# Reading substitutions in a minibinder against a Paenibacillus FAS1 protein

The target was a FAS1 domain-containing protein from Paenibacillus, and its binder was a three-helix design of 67 residues.

Target sequence: MTLKKTTAGVILLSMMLTAAACSSEPKQAATSPAPTTAATAAPQATPTAESQDALNLKGYIAARISQEKIDFLFAEAKSKDGKLILNPVAADSKEKAVKFLSSYFDAALADKVATHYLTDQKADGAIITNTAPFFPGNLLNTQKQDITFDAANTKDQVAFTTKDGVTYTAKKVNDKFVLADAVKK

Starting binder: SMTFEEQIIESLKRNKMKDLPEEIKEELAEKALELVKEFNKEKGEYNIYESLDAEDAGELAWILLNQ

Predicted starting complex, target first:
Amino acid sequence: MTLKKTTAGVILLSMMLTAAACSSEPKQAATSPAPTTAATAAPQATPTAESQDALNLKGYIAARISQEKIDFLFAEAKSKDGKLILNPVAADSKEKAVKFLSSYFDAALADKVATHYLTDQKADGAIITNTAPFFPGNLLNTQKQDITFDAANTKDQVAFTTKDGVTYTAKKVNDKFVLADAVKK
Amino acid sequence: SMTFEEQIIESLKRNKMKDLPEEIKEELAEKALELVKEFNKEKGEYNIYESLDAEDAGELAWILLNQ
Repeated sequence: MTLKKTTAGVILLSMMLTAAACSSEPKQAATSPAPTTAATAAPQATPTAESQDALNLKGYIAARISQEKIDFLFAEAKSKDGKLILNPVAADSKEKAVKFLSSYFDAALADKVATHYLTDQKADGAIITNTAPFFPGNLLNTQKQDITFDAANTKDQVAFTTKDGVTYTAKKVNDKFVLADAVKK
Repeated sequence: SMTFEEQIIESLKRNKMKDLPEEIKEELAEKALELVKEFNKEKGEYNIYESLDAEDAGELAWILLNQ
């Protein structure tokens, strides 16, 4: 019995494939079995490109989720004597922790995060985690109206600055935003 | 076979509300889901069912609930 069966929420990616199949089935674009008049169908087939406002929101969401995964992985599971340990639901080694984090951070940042949070000490055979924060600020306590998106944002990179002066940068990797940087001046 | 909406609710309950009584979890998660559905409808240009998985959509719902 492994807790990985509950994290098989990754099976939900098949739901995205189903949704993509629905969106890829715009039969109205080319099918018109009765009428052959192309003039009536032409303008309805073009989907609207994703706006920069939507992309900015996705980058902000991705940055928030990355911080939740920090808490989940390093600040949730405890040993019998109450020491924080690497959450065995997701990882039992540094190598697996980095792999888990790579879904939410770019590869270089995932390695730095794991290096910061994983100590060389163990409790109950599990790695004890560092309680000192790696990231400046507290993104999960921010509200969307209190952040400022960078005017230079693109479809592949979203930067925003919180009220306390931290600039987060999310970048698109494999069609999904991950956190790539967080800097306080 | 859970619907996408049910997956959003379960994500909210697991990730945002694990310390709450179960009846409060259900009520708040349903309210948060309603907010993201209204957001998706009113924006018109942003369809949560095409571009977000259930965890991401749950995060958006939580953002909207806490505004």

The target's site was largely helical. Leu57, Tyr60, Ile61 and Ile65 offered a hydrophobic surface, accompanied by charged Lys58, Arg64, Glu68, Lys69, Glu76 and Lys144.

All structures were predicted, and every binding outcome was computed from them rather than measured. Each candidate made substitutions in the baseline, meaning the best binder so far, and only advantageous candidates were carried forward.

## Candidate 1

The substitutions were phenylalanine 4 to leucine, aspartate 53 to glycine and glutamine 67 to glycine. Only Gln67 had reached the target, grazing its Lys144 and Gln145. The combination was predicted to be severely damaging. No reliable binding position emerged, possibly because the glycines loosened the backbone.

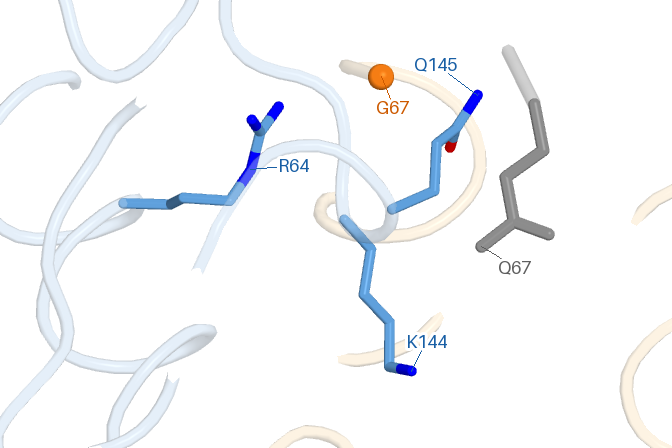
Glutamine 67 to glycine on the earlier pose, with the old side chain gray, the new one orange and target Arg64, Lys144 and Gln145 blue. The close-ups each come from a single predicted structure, whose polar contacts are dashed; some don't hold up in repeat predictions, and the text doesn't count them.

## Candidate 2

This candidate changed threonine 3 to tryptophan, lysine 18 to histidine and glutamate 59 to aspartate. Thr3 lacked a steady partner, Lys18 formed a salt bridge with target Glu76, and Glu59 bridged to target Arg64 while lying against Ile61 and Ile65. Predicted binding suffered heavy damage, leaving the pose uncertain. Mostly neutral histidine and shorter aspartate may have weakened both bridges.

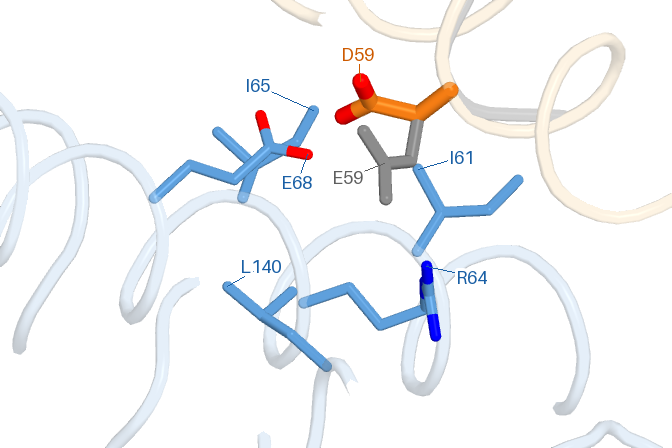
Glutamate 59 to aspartate on the earlier pose, with target Ile61, Arg64, Ile65 and Glu68.

## Candidate 3

Leucine 52 to phenylalanine accompanied aspartate 56 to lysine. The old residues rested against target Lys58 and Ile61, respectively. The pair was predicted to be very damaging, and no dependable complex formed. The target's nearby positive charges may have repelled the new lysine, although neither substitution was tested alone.

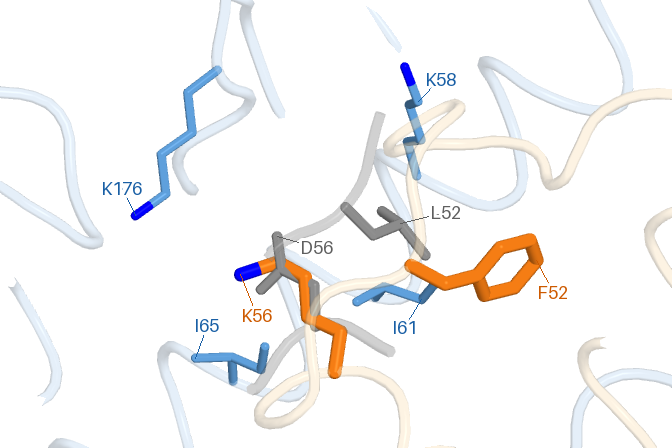
Leucine 52 to phenylalanine and aspartate 56 to lysine on the earlier pose, with target Lys58, Ile61 and Ile65.

## Candidate 4

Next came phenylalanine 4 to leucine, alanine 54 to leucine and glutamate 55 to serine. Only Glu55, in helix 3, had steady partners, touching target Ile65 and pairing with Lys69. The predicted effect was strongly damaging. The binder's placement became unclear, perhaps because serine could not replace that salt bridge.

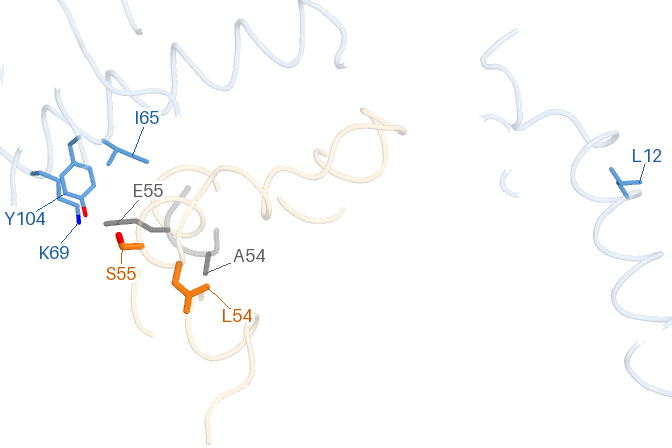
Glutamate 55 to serine and alanine 54 to leucine, with target Ile65, Lys69 and Tyr104.

## Candidate 5

Glutamine 7 to methionine joined lysine 18 to glutamate and glutamate 45 to serine. Gln7 had no regular contact, Lys18 paired with target Glu76, and Glu45 hydrogen-bonded to target Ser51. Together they were predicted to be highly damaging, yielding no trustworthy pose. Reversing the charge at binder position 18 plausibly turned attraction into repulsion.

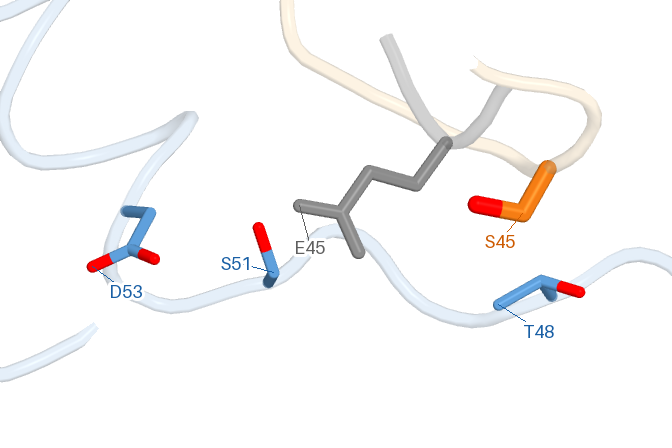
Glutamate 45 to serine on the earlier pose, with target Thr48, Ser51 and Asp53.

## Candidate 6

This candidate changed phenylalanine 4 to valine and tyrosine 46 to phenylalanine. Phe4 had no steady partner, while Tyr46, in a loop, lay against target Ala54. The pair was predicted to be advantageous and entered the baseline.

The binder shifted, with Phe46 touching both Ala54 and Lys58 of the target and Val4 still unengaged. Binder Asn66 gained a backbone hydrogen bond to target Gln143, and binder Glu45 no longer sat near the like charge of target Asp53. Removing tyrosine's hydroxyl may have let the ring settle against lysine's hydrocarbon stem, though valine could also have contributed.

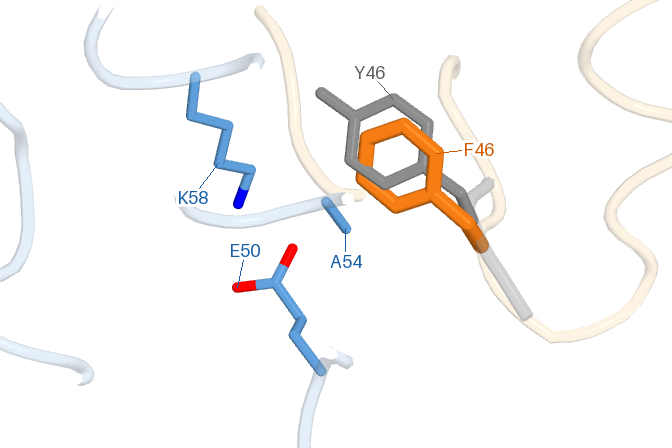
Tyrosine 46 to phenylalanine, the old binder overlaid on the new pose, with target Glu50, Ala54 and Lys58.

## Candidate 7

Lysine 18 to histidine and glutamate 59 to tryptophan replaced the salt-bridge partners of target Glu76 and Arg64. The result was predicted to be severely damaging. No convincing pose remained, probably reflecting lost charge pairing or crowding by tryptophan's large ring.

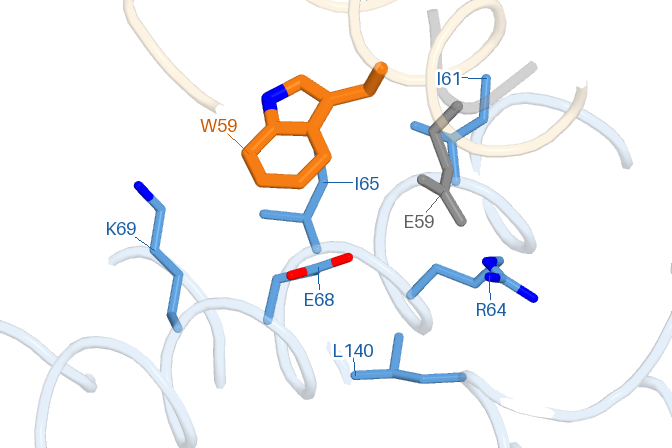
Glutamate 59 to tryptophan, with target Ile61, Arg64, Ile65 and Glu68.

## Candidate 8

Leucine 60 to alanine came with glutamine 67 to tryptophan. Leu60 nestled against target Leu57 and Ile61, whereas Gln67 only brushed target Gln145. The prediction marked this as very damaging, with the complex unresolved. Alanine likely left a gap in the hydrophobic contact, though tryptophan may have shared responsibility.

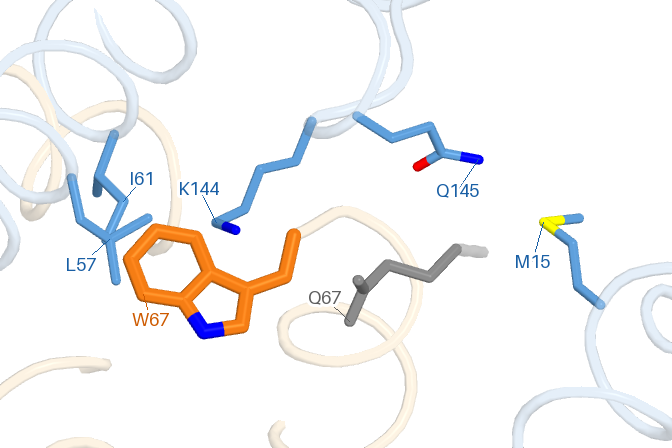
Glutamine 67 to tryptophan on the earlier pose, with target residues including Lys144 and Gln145.

## Candidate 9

Glutamate 38 to arginine and glutamate 42 to serine altered helix 2, where neither residue steadily touched the target. They were predicted to be strongly damaging, and the binder could not be placed reliably. The contacts did not explain this.

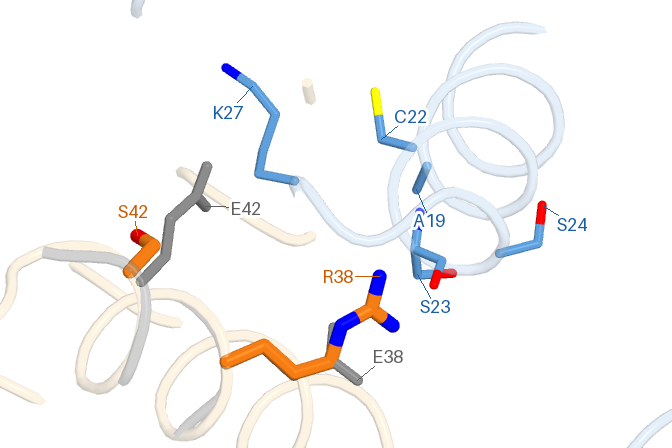
Glutamate 38 to arginine and glutamate 42 to serine on the earlier pose, with target Cys22, Ser23, Ser24 and Lys27.

## Candidate 10

The substitutions were asparagine 15 to aspartate, lysine 31 to arginine and glutamate 42 to arginine, all at positions without lasting target contacts. Their computed effect was highly damaging. The pose became uncertain, for no reason evident at the interface.

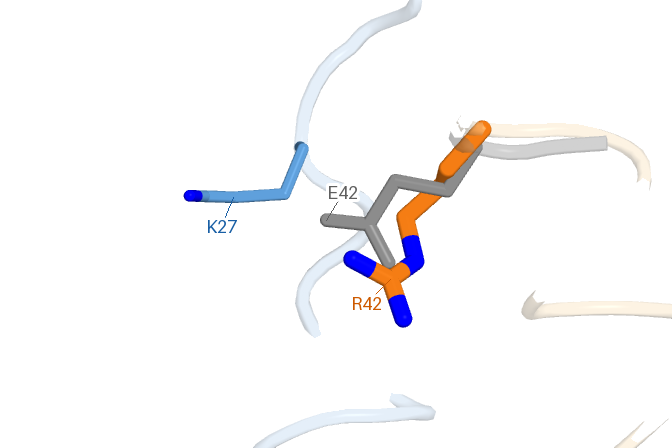
Glutamate 42 to arginine on the earlier pose, with target Lys27.

## Candidate 11

Glutamate 42 to leucine accompanied leucine 65 to proline, neither replacing a steady target contact. This pair was predicted to be severely damaging and gave no credible arrangement. Proline may have distorted the end of helix 3, although every candidate that replaced binder Glu42 had fared badly.

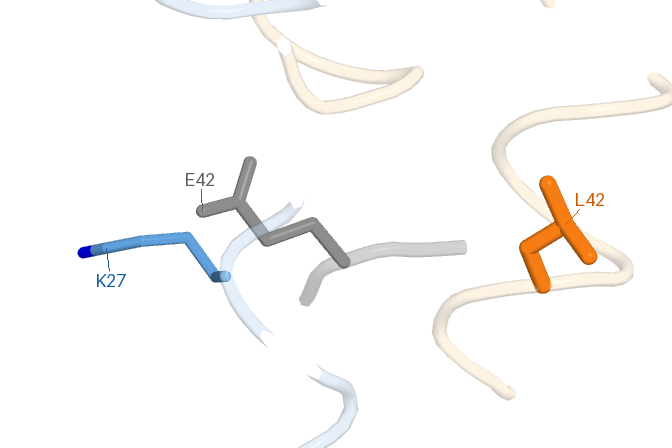
Glutamate 42 to leucine on the earlier pose, with target Lys27.

## Candidate 12

Valine 4 to tyrosine came with aspartate 56 to serine. Val4 had no regular partner, while Asp56 lay against target Ile61 and Ile65. Predicted to be advantageous, this candidate became the baseline.

The pose shifted, Tyr4 remained unengaged, and Ser56 only skimmed the two isoleucines. Holding a charge against hydrophobic side chains is costly, so small, neutral serine may have relieved a penalty. Its effect was not separated from tyrosine's.

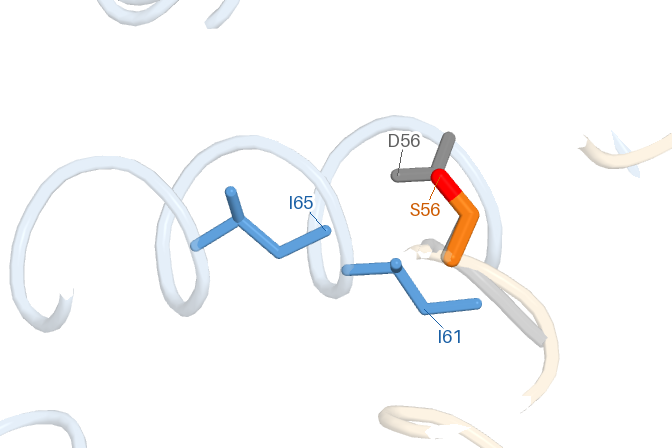
Aspartate 56 to serine, the old binder overlaid on the new pose, with target Ile61 and Ile65.

## Candidate 13

This candidate changed aspartate 53 to isoleucine and glutamate 55 to alanine. Binder Asp53 lacked steady contacts, while Glu55 met target Ile65 and Lys69. The modelled outcome was very damaging, with no dependable pose. Losing the Lys69 salt bridge was again a plausible cause, though binder Asp53 might also have supported its own loop.

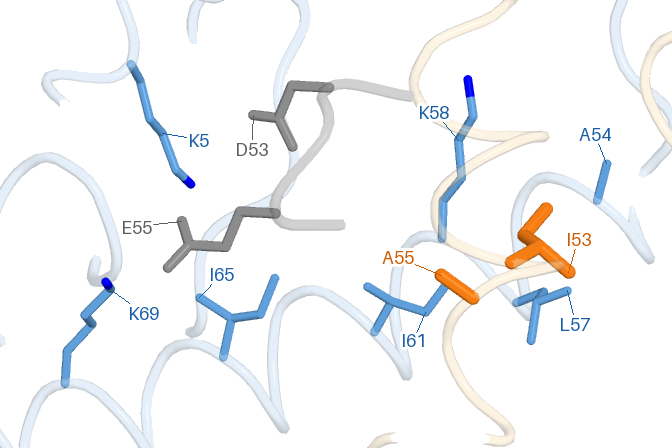
Glutamate 55 to alanine and aspartate 53 to isoleucine on the earlier pose, with target Lys58, Ile61, Ile65 and Lys69.

## Candidate 14

Leucine 60 to phenylalanine and isoleucine 63 to glutamine altered helix 3. Leu60 touched target Leu57 and Ile61, and Ile63 touched target Tyr60, Arg64 and Lys144. These substitutions were predicted to be strongly damaging. No reliable complex emerged, suggesting that the rigid ring fitted poorly, that polar glutamine weakened hydrophobic packing, or both.

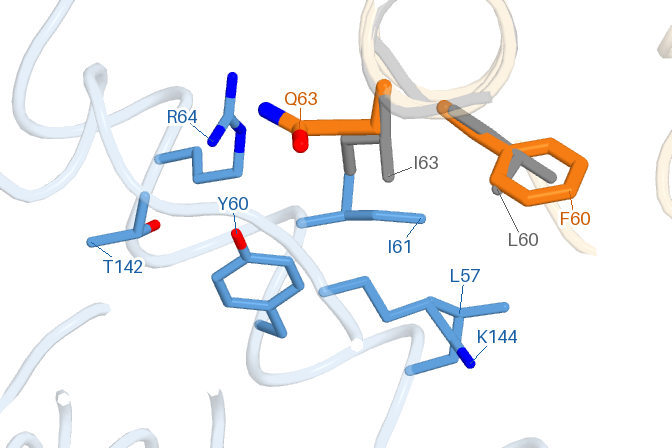
Isoleucine 63 to glutamine and leucine 60 to phenylalanine on the earlier pose, with target Leu57, Tyr60, Ile61, Arg64 and Lys144.

## Candidate 15

Threonine 3 to serine and tyrosine 4 to phenylalanine joined leucine 52 to phenylalanine. Only Leu52 had a steady partner, target Lys58. The set was predicted to be advantageous and was kept.

In a different pose, Phe52 reached target Ile61 as well as Lys58, while Ser3 and Phe4 stayed unengaged. The larger ring plausibly covered more hydrophobic surface, although its contribution was not isolated. The same substitution had appeared in candidate 3, which pointed to Lys56 as the likelier problem in that binder.

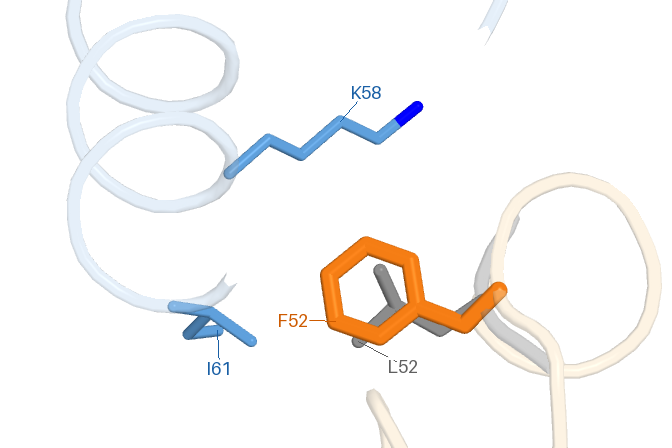
Leucine 52 to phenylalanine, with target Lys58 and Ile61.

## What the predictions favored

Candidate 15 was the best design, with a confidently modelled interface and far better predicted binding than the start. It retained Ser3, Phe46, Phe52 and Ser56, while position 4 had returned to phenylalanine.

Final binder: SMSFEEQIIESLKRNKMKDLPEEIKEELAEKALELVKEFNKEKGEFNIYESFDAESAGELAWILLNQ

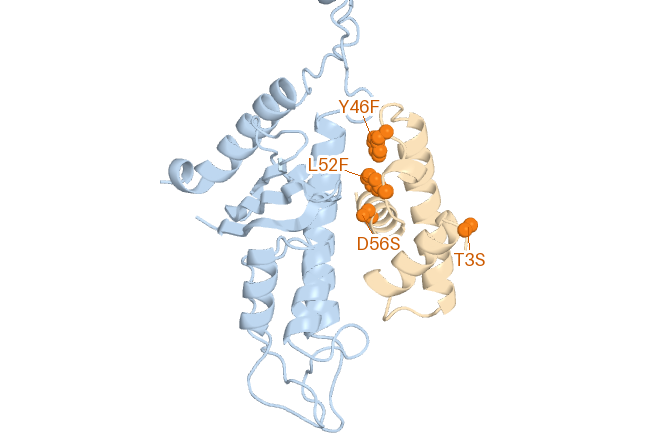
The final complex, with the target pale blue, the binder pale orange and side chains differing from the start as orange spheres.

The predictions favored hydrophobic cover for the target's helix. Binder Leu60 and Ile63 supplied aliphatic packing around target Leu57, Tyr60 and Ile61. Among the binder's aromatic residues, Phe39 met target Leu57, Phe46 met target Ala54, and Phe52 met target Lys58 and Ile61. A small, neutral side chain appeared to suit binder position 56.

Complementary charges surrounded this patch, with binder Lys16, Lys18, Glu55 and Glu59 pairing with target Glu68, Glu76, Lys69 and Arg64, respectively.

Because substitutions always came in groups, rules for single positions remained inferences. The predictions argued against removing the binder's charges at 18, 55 and 59, placing lysine at 56, resizing Leu60 or making position 63 polar. Away from the interface, they favored keeping binder Glu42 and leaving helix 3 free of proline.